# Tuning a minibinder against thiamine-monophosphate kinase

Thiamine-monophosphate kinase is a bacterial enzyme that makes thiamine pyrophosphate, the active form of vitamin B1. The binding site studied here was a largely hydrophobic surface where helices met strands, bordered by charged side chains.

Target sequence: MERLLRPLAEGAPEALGLADDAAVIPSRPGFDLVVTKDAIVEGVHFLPDDRPEEVARKLLRVNLSDLAAKGAEPFGYFLAVAWPAHYGEAEREAFVGGLAADQAEFGVKLLGGDTVCTPGPFTASVTMMGWTPAGQMVRRDGARPGQVLLVTGTIGDGGLGLKAAQGFLEGEGAGMLAARYRRPEPRLGLREALRAHASACIDISDGLIADAIHIEEAGKVALQIDLERLPLSPAAQSWLALQPSAAAGLVELASAGDDYELLLTADVAAALPLAVAAAEAGFALTPIGRIHEGQGATAILFSLPFMARATRGRQVRERGGAEPRGLLITSPTQPATRSTLPTREREKGVLSPHAPPPDSRLRRPGHRHALPRRRAWQEGGR

Starting binder, 66 residues: GRTEKEVLAIIKYYLAILAMLKEDGKSEETYNKVLENTEERISEASKKWDNPMIDIFKERLEEIKS

The two are predicted to dock like this:
Amino acid sequence: MERLLRPLAEGAPEALGLADDAAVIPSRPGFDLVVTKDAIVEGVHFLPDDRPEEVARKLLRVNLSDLAAKGAEPFGYFLAVAWPAHYGEAEREAFVGGLAADQAEFGVKLLGGDTVCTPGPFTASVTMMGWTPAGQMVRRDGARPGQVLLVTGTIGDGGLGLKAAQGFLEGEGAGMLAARYRRPEPRLGLREALRAHASACIDISDGLIADAIHIEEAGKVALQIDLERLPLSPAAQSWLALQPSAAAGLVELASAGDDYELLLTADVAAALPLAVAAAEAGFALTPIGRIHEGQGATAILFSLPFMARATRGRQVRERGGAEPRGLLITSPTQPATRSTLPTREREKGVLSPHAPPPDSRLRRPGHRHALPRRRAWQEGGR
Amino acid sequence: GRTEKEVLAIIKYYLAILAMLKEDGKSEETYNKVLENTEERISEASKKWDNPMIDIFKERLEEIKS
């Protein structure tokens, strides 16, 4: 077991060749060590038929996404793996090969690891570390009224990618969507600009709306998402065009997990250098909403003139037309036993402090159901 | 300098910010600053490249301003 991991530690003197009971991380004056952890479970966070090398790459990338959101420079990680019975020598070697590929790609190094066998499903955990200049870690609690809500890349490809990976979505674009689900791209290129300009940041693991609630709750602010502003891939746009309701389709894309894009807030003036940094890093940054006084998260869809349902909207349309209409999605008040509340990182005290299980279709938009709370928001949002 | 693709991405972002600021109505000073920067970037891109997206951006800008 440790023989398989040892080559991954060869570039890391801190690991002591995996030949001791600990690693040594020397202090780095002027810097903070930022630490995150996530676990994945077969049948919960990845499909049983996913190739072991891709499972390993996803494991590192979801942890790197956490560091990216903190503005941290990736450094190293600890790994704990519980091999299932169906992971023989070839599967374990493939998994380690996947770790090696992404270590090389992202510049992280294995500092320590433990491997065991389980009679149950494959389980792996990563504790990942990176550096920031002292005091500069980007937190989730810094949002203030008047700020812009921004997102990197595209929204909904994780959810559609799961459908594609399961064979429920086929045709042109399905392969790309499945790849987005299996190998998300951590947005590390934005880390310096985040530290300099962002007020709050989190990665999107449980879905845009679910993770936006984390920012709303931690910052004690009200948050507005404009669904018509969501950045969609060409494949997601094609999928949306086939849906009977554009509004319901947008809500589904914004509620699905596994995007691993960054969700952040900034003052408008500070958001301009962020856009430059994202463009230089090769990915989009899109303003999708605003931060207001109060509390709660609201998803708004501007009026579709040919679908204007509001009996109240006809005269406004004739006069210049653009009175906004929205879907109100309240912050859910979750029962203590609900495992779908993203603020607990998908039950941090359970085996899923990470993105919602890819197979958690029972936890899809219907389970998030901010809708039961819509009446409270309708009184405030109307 | 920046590539054409990067510049067009930045202009698209500025236009989106302008639209949001216009709808907000409470950020006039910031709107005017972003507007000035956006006009400059579109003008500079027009001089460097012959890309149909630049015309689309000009049309979008006029929609926002109106």
């Amino acid at each position: 077991m440790e023989r398989l991991l040892r080559p991954l530690a060869e570039g890391a003197p801190e690991a002591l060749g995996l030949a001791d009971d600990a690693a040594v991380i020397p202090s780095r004056p002027g810097f903070d060590l930022v630490v995150t952890k996530d676990a994945i479970v077969e049948g919960v966070h990845f499909l049983p038929d996913d190739r072991p090398e891709e499972v390993a790459r996803k494991l590192l990338r979801v942890n790197l996404s956490d560091l990216a959101a903190k503005g941290a420079e990736p450094f190293g990680y600890f790994l704990a793996v519980a091999w299932p019975a169906h992971y023989g020598e070839a599967e374990r070697e493939a998994f380690v090969g996947g770790l090696a590929a992404d270590q090389a790609e992202f510049g992280v190094k294995l500092l320590g690891g433990d491997t065991v066998c389980t009679p149950g499903p494959f389980t792996a955990s990563v504790t990942m570390m990176g550096w920031t200049p002292a005091g500069q870690m980007v937190r989730r609690d810094g949002a203030r009224p008047g700020q812009v809500l921004l997102v990197t890349g595209t929204i909904g490809d994780g959810g559609l990618g799961l459908k594609a990976a399961q064979g429920f979505l086929e045709g042109e674009g399905a392969g790309m969507l499945a790849a987005r689900y299996r190998r998300p791209e951590p947005r590390l290129g934005l880390r310096e600009a985040l530290r300099a300009h962002a007020s709050a940041c989190i990665d999107i693991s449980d879905g845009l709306i679910a993770d936006a609630i984390h920012i709303e709750e931690a910052g004690k602010v009200a948050l507005q998402i404009d669904l018509e502003r969501l950045p969609l891939s060409p494949a997601a746009q094609s999928w949306l065009a086939l849906q009977p309701s554009a509004a319901a389709g947008l809500v589904e894309l914004a509620s699905a997990g596994d995007d691993y894009e960054l969700l952040l807030t900034a003052d408008v003036a500070a958001a301009l250098p962020l856009a430059v940094a994202a463009a230089e890093a090769g990915f989009a940054l899109t303003p999708i909403g605003r931060i207001h006084e109060g509390q709660g998260a609201t998803a708004i869809l501007f009026s579709l003139p040919f679908m204007a349902r509001a009996t109240r909207g006809r005269q406004v349309r004739e006069r210049g037309g653009a009175e906004p209409r929205g879907l109100l999605i309240t912050s859910p008040t979750q029962p203590a036993t609900r495992s779908t509340l993203p603020t607990r990182e998908r039950e941090k005290g359970v085996l899923s402090p990470h993105a919602p299980p890819p197979d958690s279709r029972l936890r899809r938009p219907g389970h998030r159901h901010a809708l039961p709370r819509r009446r409270a928001w309708q009184e405030g949002g109307r | 300098g920046r590539t054409e693709k990067e510049v067009l991405a930045i202009i698209k972002y500025y236009l989106a910010i302008l639209a949001m600021l216009k709808e907000d109505g409470k950020s006039e000073e910031t709107y005017n600053k972003v507007l000035e920067n956006t006009e400059e970037r579109i003008s500079e891109a027009s001089k460097k490249w012959d890309n149909p997206m630049i015309d689309i951006f000009k049309e979008r800008l006029e929609e926002i301003k109106s």

The binder's first helix lay across target residues L150, L272 and P287, with target E280 at one end and target R229 and R290 at the other. All structures and binding outcomes here were computed rather than measured. Each design made one or two replacements in the baseline, the best binder up to that point.

## The first helix and its charged flanks

The first design, Y13F, was predicted to stabilize the complex greatly. The tyrosine had rested against target L150, A271, L272, A275, L285 and P287, with a hydrogen bond to the A271 backbone. Phenylalanine gave up that bond but kept the same neighbors, suggesting that this greasy pocket suited a plain ring better than one bearing a hydroxyl. F13 entered the baseline.

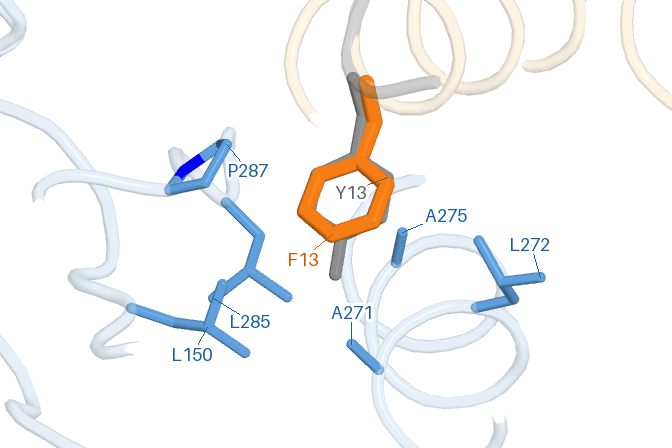
Y13F among target L150, A271, L272, A275, L285 and P287, with the old side chain gray, the new one orange and target residues blue. The close-ups each come from a single predicted structure, whose polar contacts are dashed; the text counts only contacts that most of the models share.

Pairing E6D with E23K was expected to reduce affinity sharply. The shorter D6 still reached target A279 but lost E280. K23 traded a salt bridge with target R229 for one with E228, leaving its positive charge beside R229. Either change could have been responsible, and neither was kept.

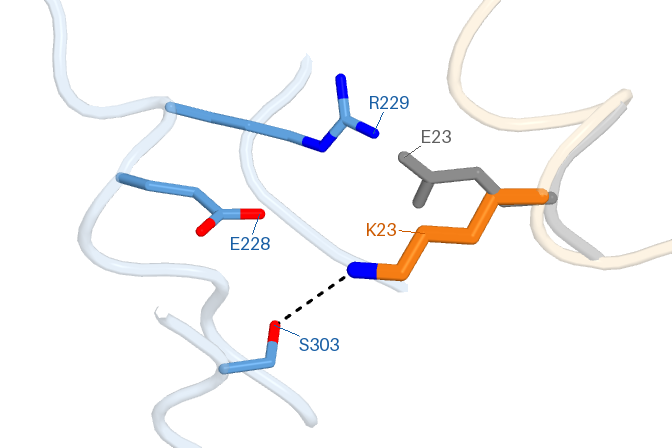
E23K beside target E228 and R229.

Y14W with E23R was expected to hurt. Tryptophan preserved the contact with target L272, while R23 paired with target D226 but sat near the like-charged R229. The binder also shifted, losing contacts that included its R2 salt bridge to target E280. Repulsion was again plausible, though the larger ring may have contributed, and the baseline stood.

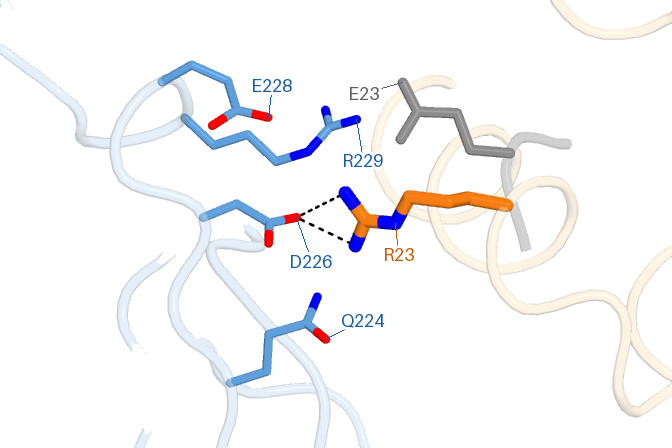
E23R near target D226, E228 and R229.

Together, E6Q and A16D were expected to enhance affinity, and both joined the baseline. Q6 still touched target A279 and E280, and D16 met target P287 as alanine had. These unchanged contacts did not explain the gain, although removing a negative charge beside E280 may have eased repulsion.

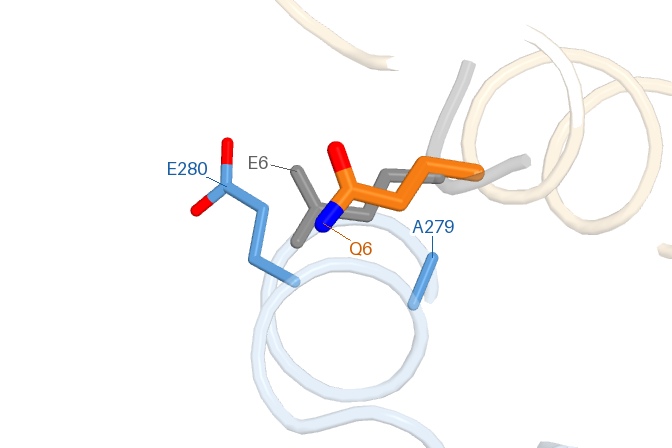
E6Q next to target A279 and E280.

## The second helix, the loop and the arginine edge

K33F was predicted to leave stability about the same. The lysine, on the binder's second helix, had made no lasting contact with the target, whereas phenylalanine reached target L272. That extra hydrophobic contact was apparently not enough by itself, and the design was set aside.

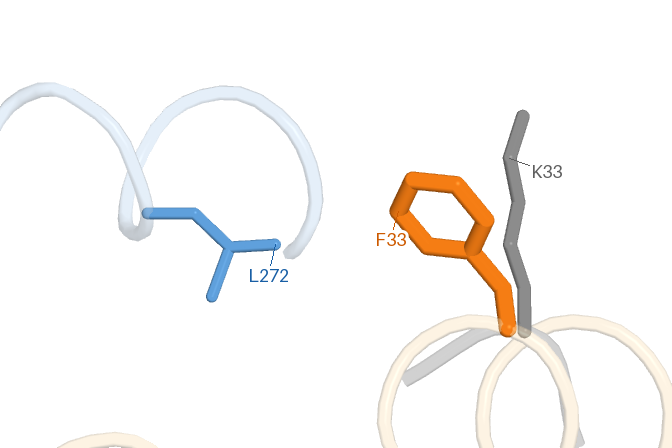
K33F alongside target L272.

The charge reversal D24R was predicted to destabilize the complex and was dropped. Aspartate had formed a salt bridge with target R290. Arginine still lay against that residue, but probably turned an attraction into a repulsion.

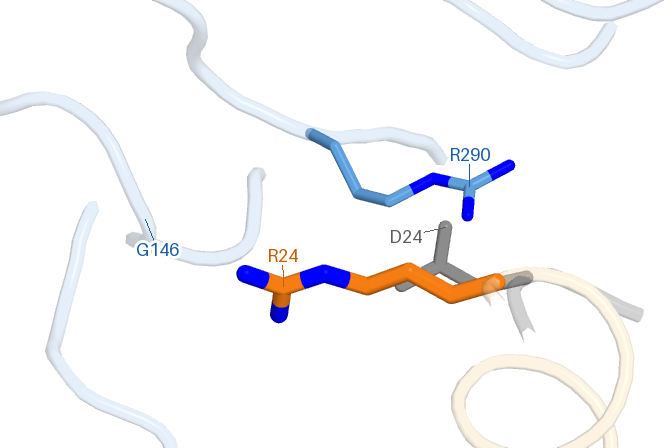
D24R near target G146 and R290.

Combining K26D with K33F was expected to help. In the binder's loop, K26 had only grazed target H292, while D26 formed a salt bridge with target R290. F33 settled against target A269 and L272, and binder F13 exchanged its contact with L272 for one with T286. Since K33F alone had changed little, the gain likely came from the new charge pair, alone or in concert with the ring. Both replacements were carried forward.

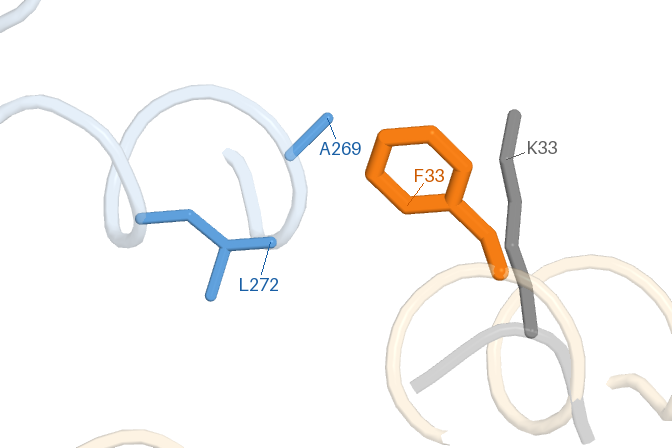
K33F with target A269 and L272.

For R2P with M20E, the prediction was a much less stable complex, so the baseline stayed. Proline lost the salt bridge to target E280. Methionine had stretched across target R229, P287, I288, G289 and R290, while glutamate kept only G289 and R290 and approached the negative D226. Lost packing, repulsion and the broken salt bridge could each have mattered.

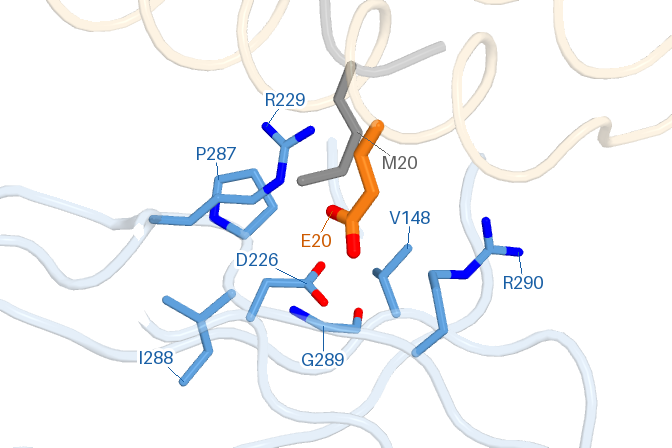
M20E amid target D226, R229, P287, G289 and R290.

## Around the rim of the hydrophobic patch

Y14H with D24A was expected to make little difference to affinity and was not adopted. Histidine maintained the contact with target L272, while alanine gave up the salt bridge and merely brushed target R290. Binder D26 may have made that bridge dispensable, unless the two replacements offset each other.

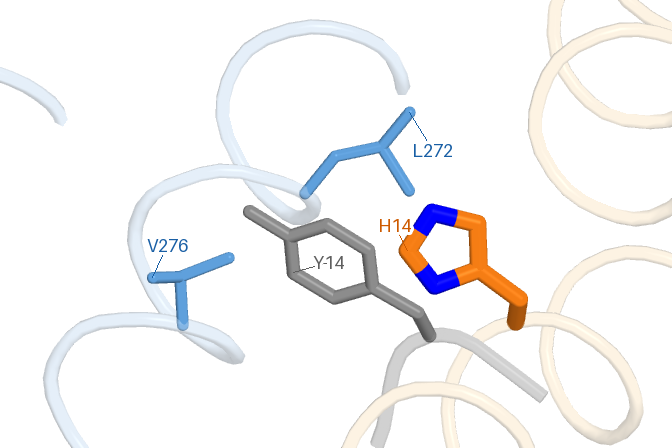
Y14H beside target L272 and V276.

R41M was expected neither to help nor to hurt appreciably. This second-helix arginine had only skimmed target V276, and methionine found no consistent partner. The position seemed too peripheral to matter much, and R41 remained.

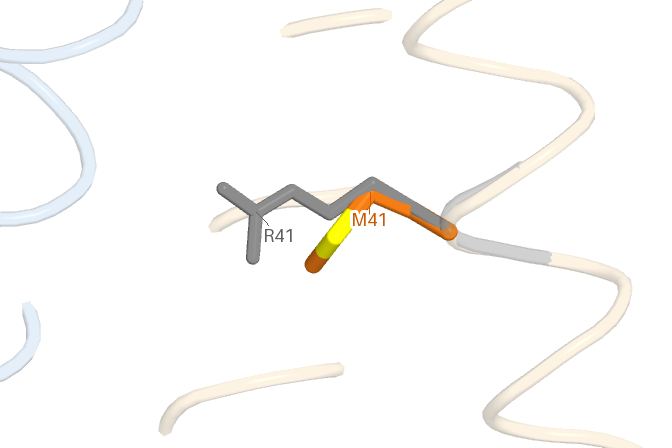
R41M, with the old binder overlaid on the new pose and no target residue near enough to show.

Y14M plus D16F was predicted to destabilize the complex severely. M14 still met target L272, and F16 added target T286 to the existing P287 contact. Meanwhile, binder F13 lost T286 and binder F33 lost L272. The new side chains may have disturbed their neighbors' packing, and both were discarded.

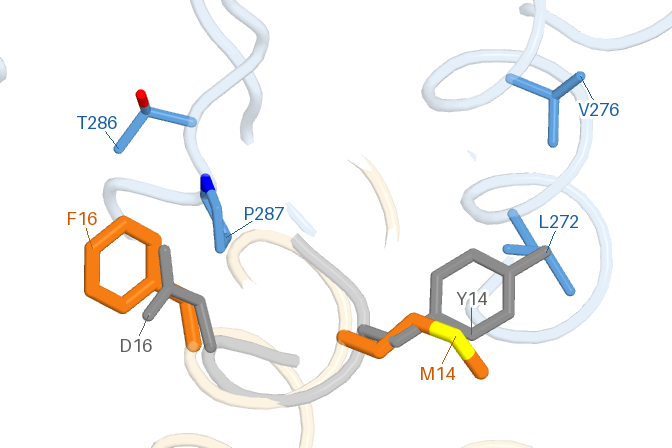
D16F and Y14M with target L272, V276, T286 and P287.

A design carrying D16I and D26Y was expected to reduce affinity greatly and was also left behind. Isoleucine stayed against target P287. Tyrosine touched target G146, V268 and R290 and hydrogen-bonded to the G146 backbone, but the loop's salt bridge to R290 vanished and the binder moved. The added contacts apparently could not make up for replacing both aspartates.

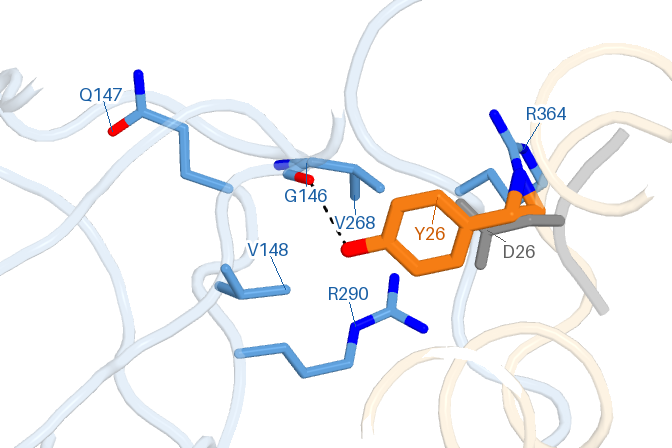
D26Y near target G146, V268 and R290, with the old binder overlaid on the new pose.

## The middle and ends of the first helix

I17Y with D24Q was expected to hurt, leaving the baseline in place. Isoleucine had touched target V148 and P287; tyrosine also reached V268, A271 and L272 and hydrogen-bonded to the V268 backbone. Q24 made a hydrogen bond to target R290 instead of a salt bridge, and binder M20 traded R290 for V148. Crowding at position 17 or the lost charge might have outweighed the new contacts.

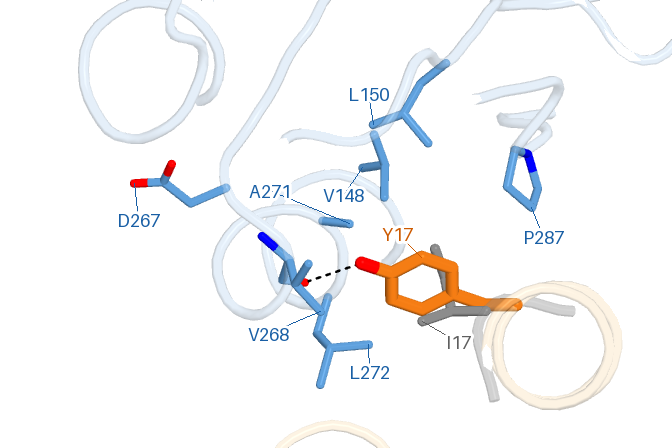
I17Y among target V148, V268, A271, L272 and P287.

With I17V, predicted affinity was essentially unchanged. The smaller valine kept target P287 but lost V148, while binder Q6 gained a hydrogen bond to the backbone of target A279. The position appeared to tolerate a small trim, but the baseline retained isoleucine.

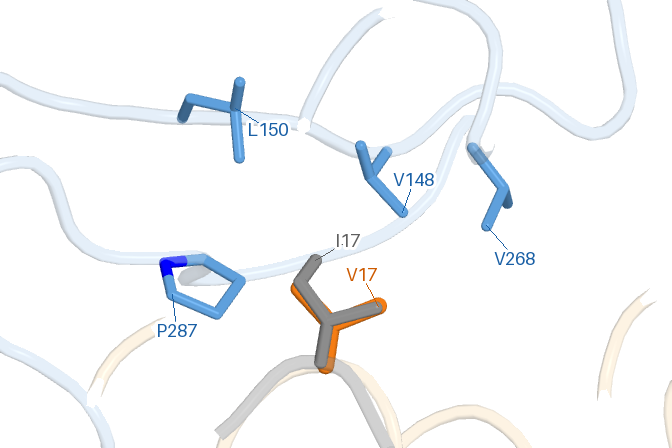
I17V near target V148, L150, V268 and P287.

Q6R with D24Q was predicted to destabilize the complex substantially, and neither was kept. R6 touched target A279 as glutamine had, and Q24 again replaced the salt bridge to target R290 with a hydrogen bond. Binder R2 also lost its salt bridge to target E280, so the cost may have come from disrupting charge pairs at both ends of the helix.

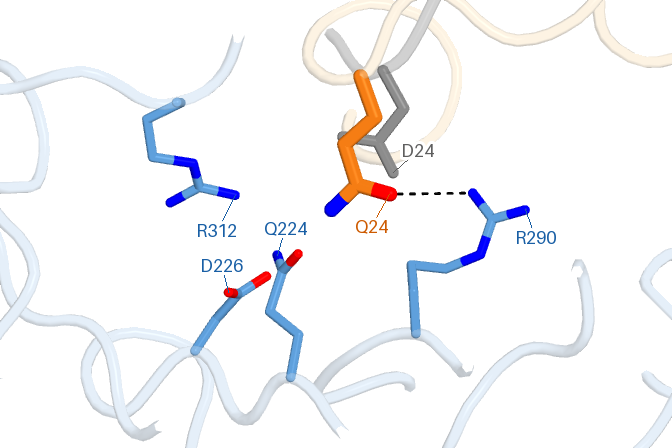
D24Q with target Q224, D226, R290 and R312.

## The interface as a whole

The best design carried E6Q, Y13F, A16D, K26D and K33F. It was predicted to form a far more stable complex than the starting binder, with a confidently modelled interface.

Final binder: GRTEKQVLAIIKFYLDILAMLKEDGDSEETYNFVLENTEERISEASKKWDNPMIDIFKERLEEIKS

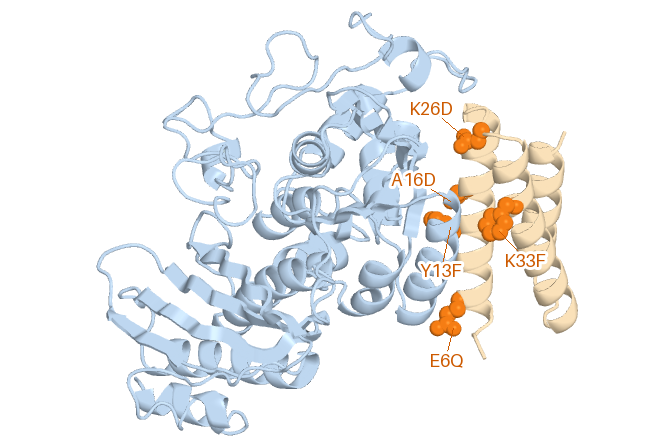
The final complex, with the target pale blue, the binder pale orange and side chains that differ from the start as orange spheres.

The predictions favored a nonpolar center, most clearly phenylalanine over tyrosine at binder position 13, in the pocket lined by target L150, A275 and L285. Binder I10, Y14, I17, M20, L21 and F33 supplied the surrounding packing, with valine about as good at 17.

At the edges, they favored acidic binder residues facing the target's arginines: E23 toward R229, and D24 and D26 toward R290, although D24 appeared dispensable in one pairing. Near target E280, the preferred binder had arginine at 2 and neutral glutamine at 6, and beside target P287 it had aspartate at 16.

The clearest thing to avoid was positive charge at binder position 24. Paired replacements also argued, less directly, against positive charge at 23, an acid at 20, bulky hydrophobic residues at 16, tyrosine at 17 or 26, and losing the R2 salt bridge. Overall, the predictions favored matching the local chemistry over simply touching more of the target.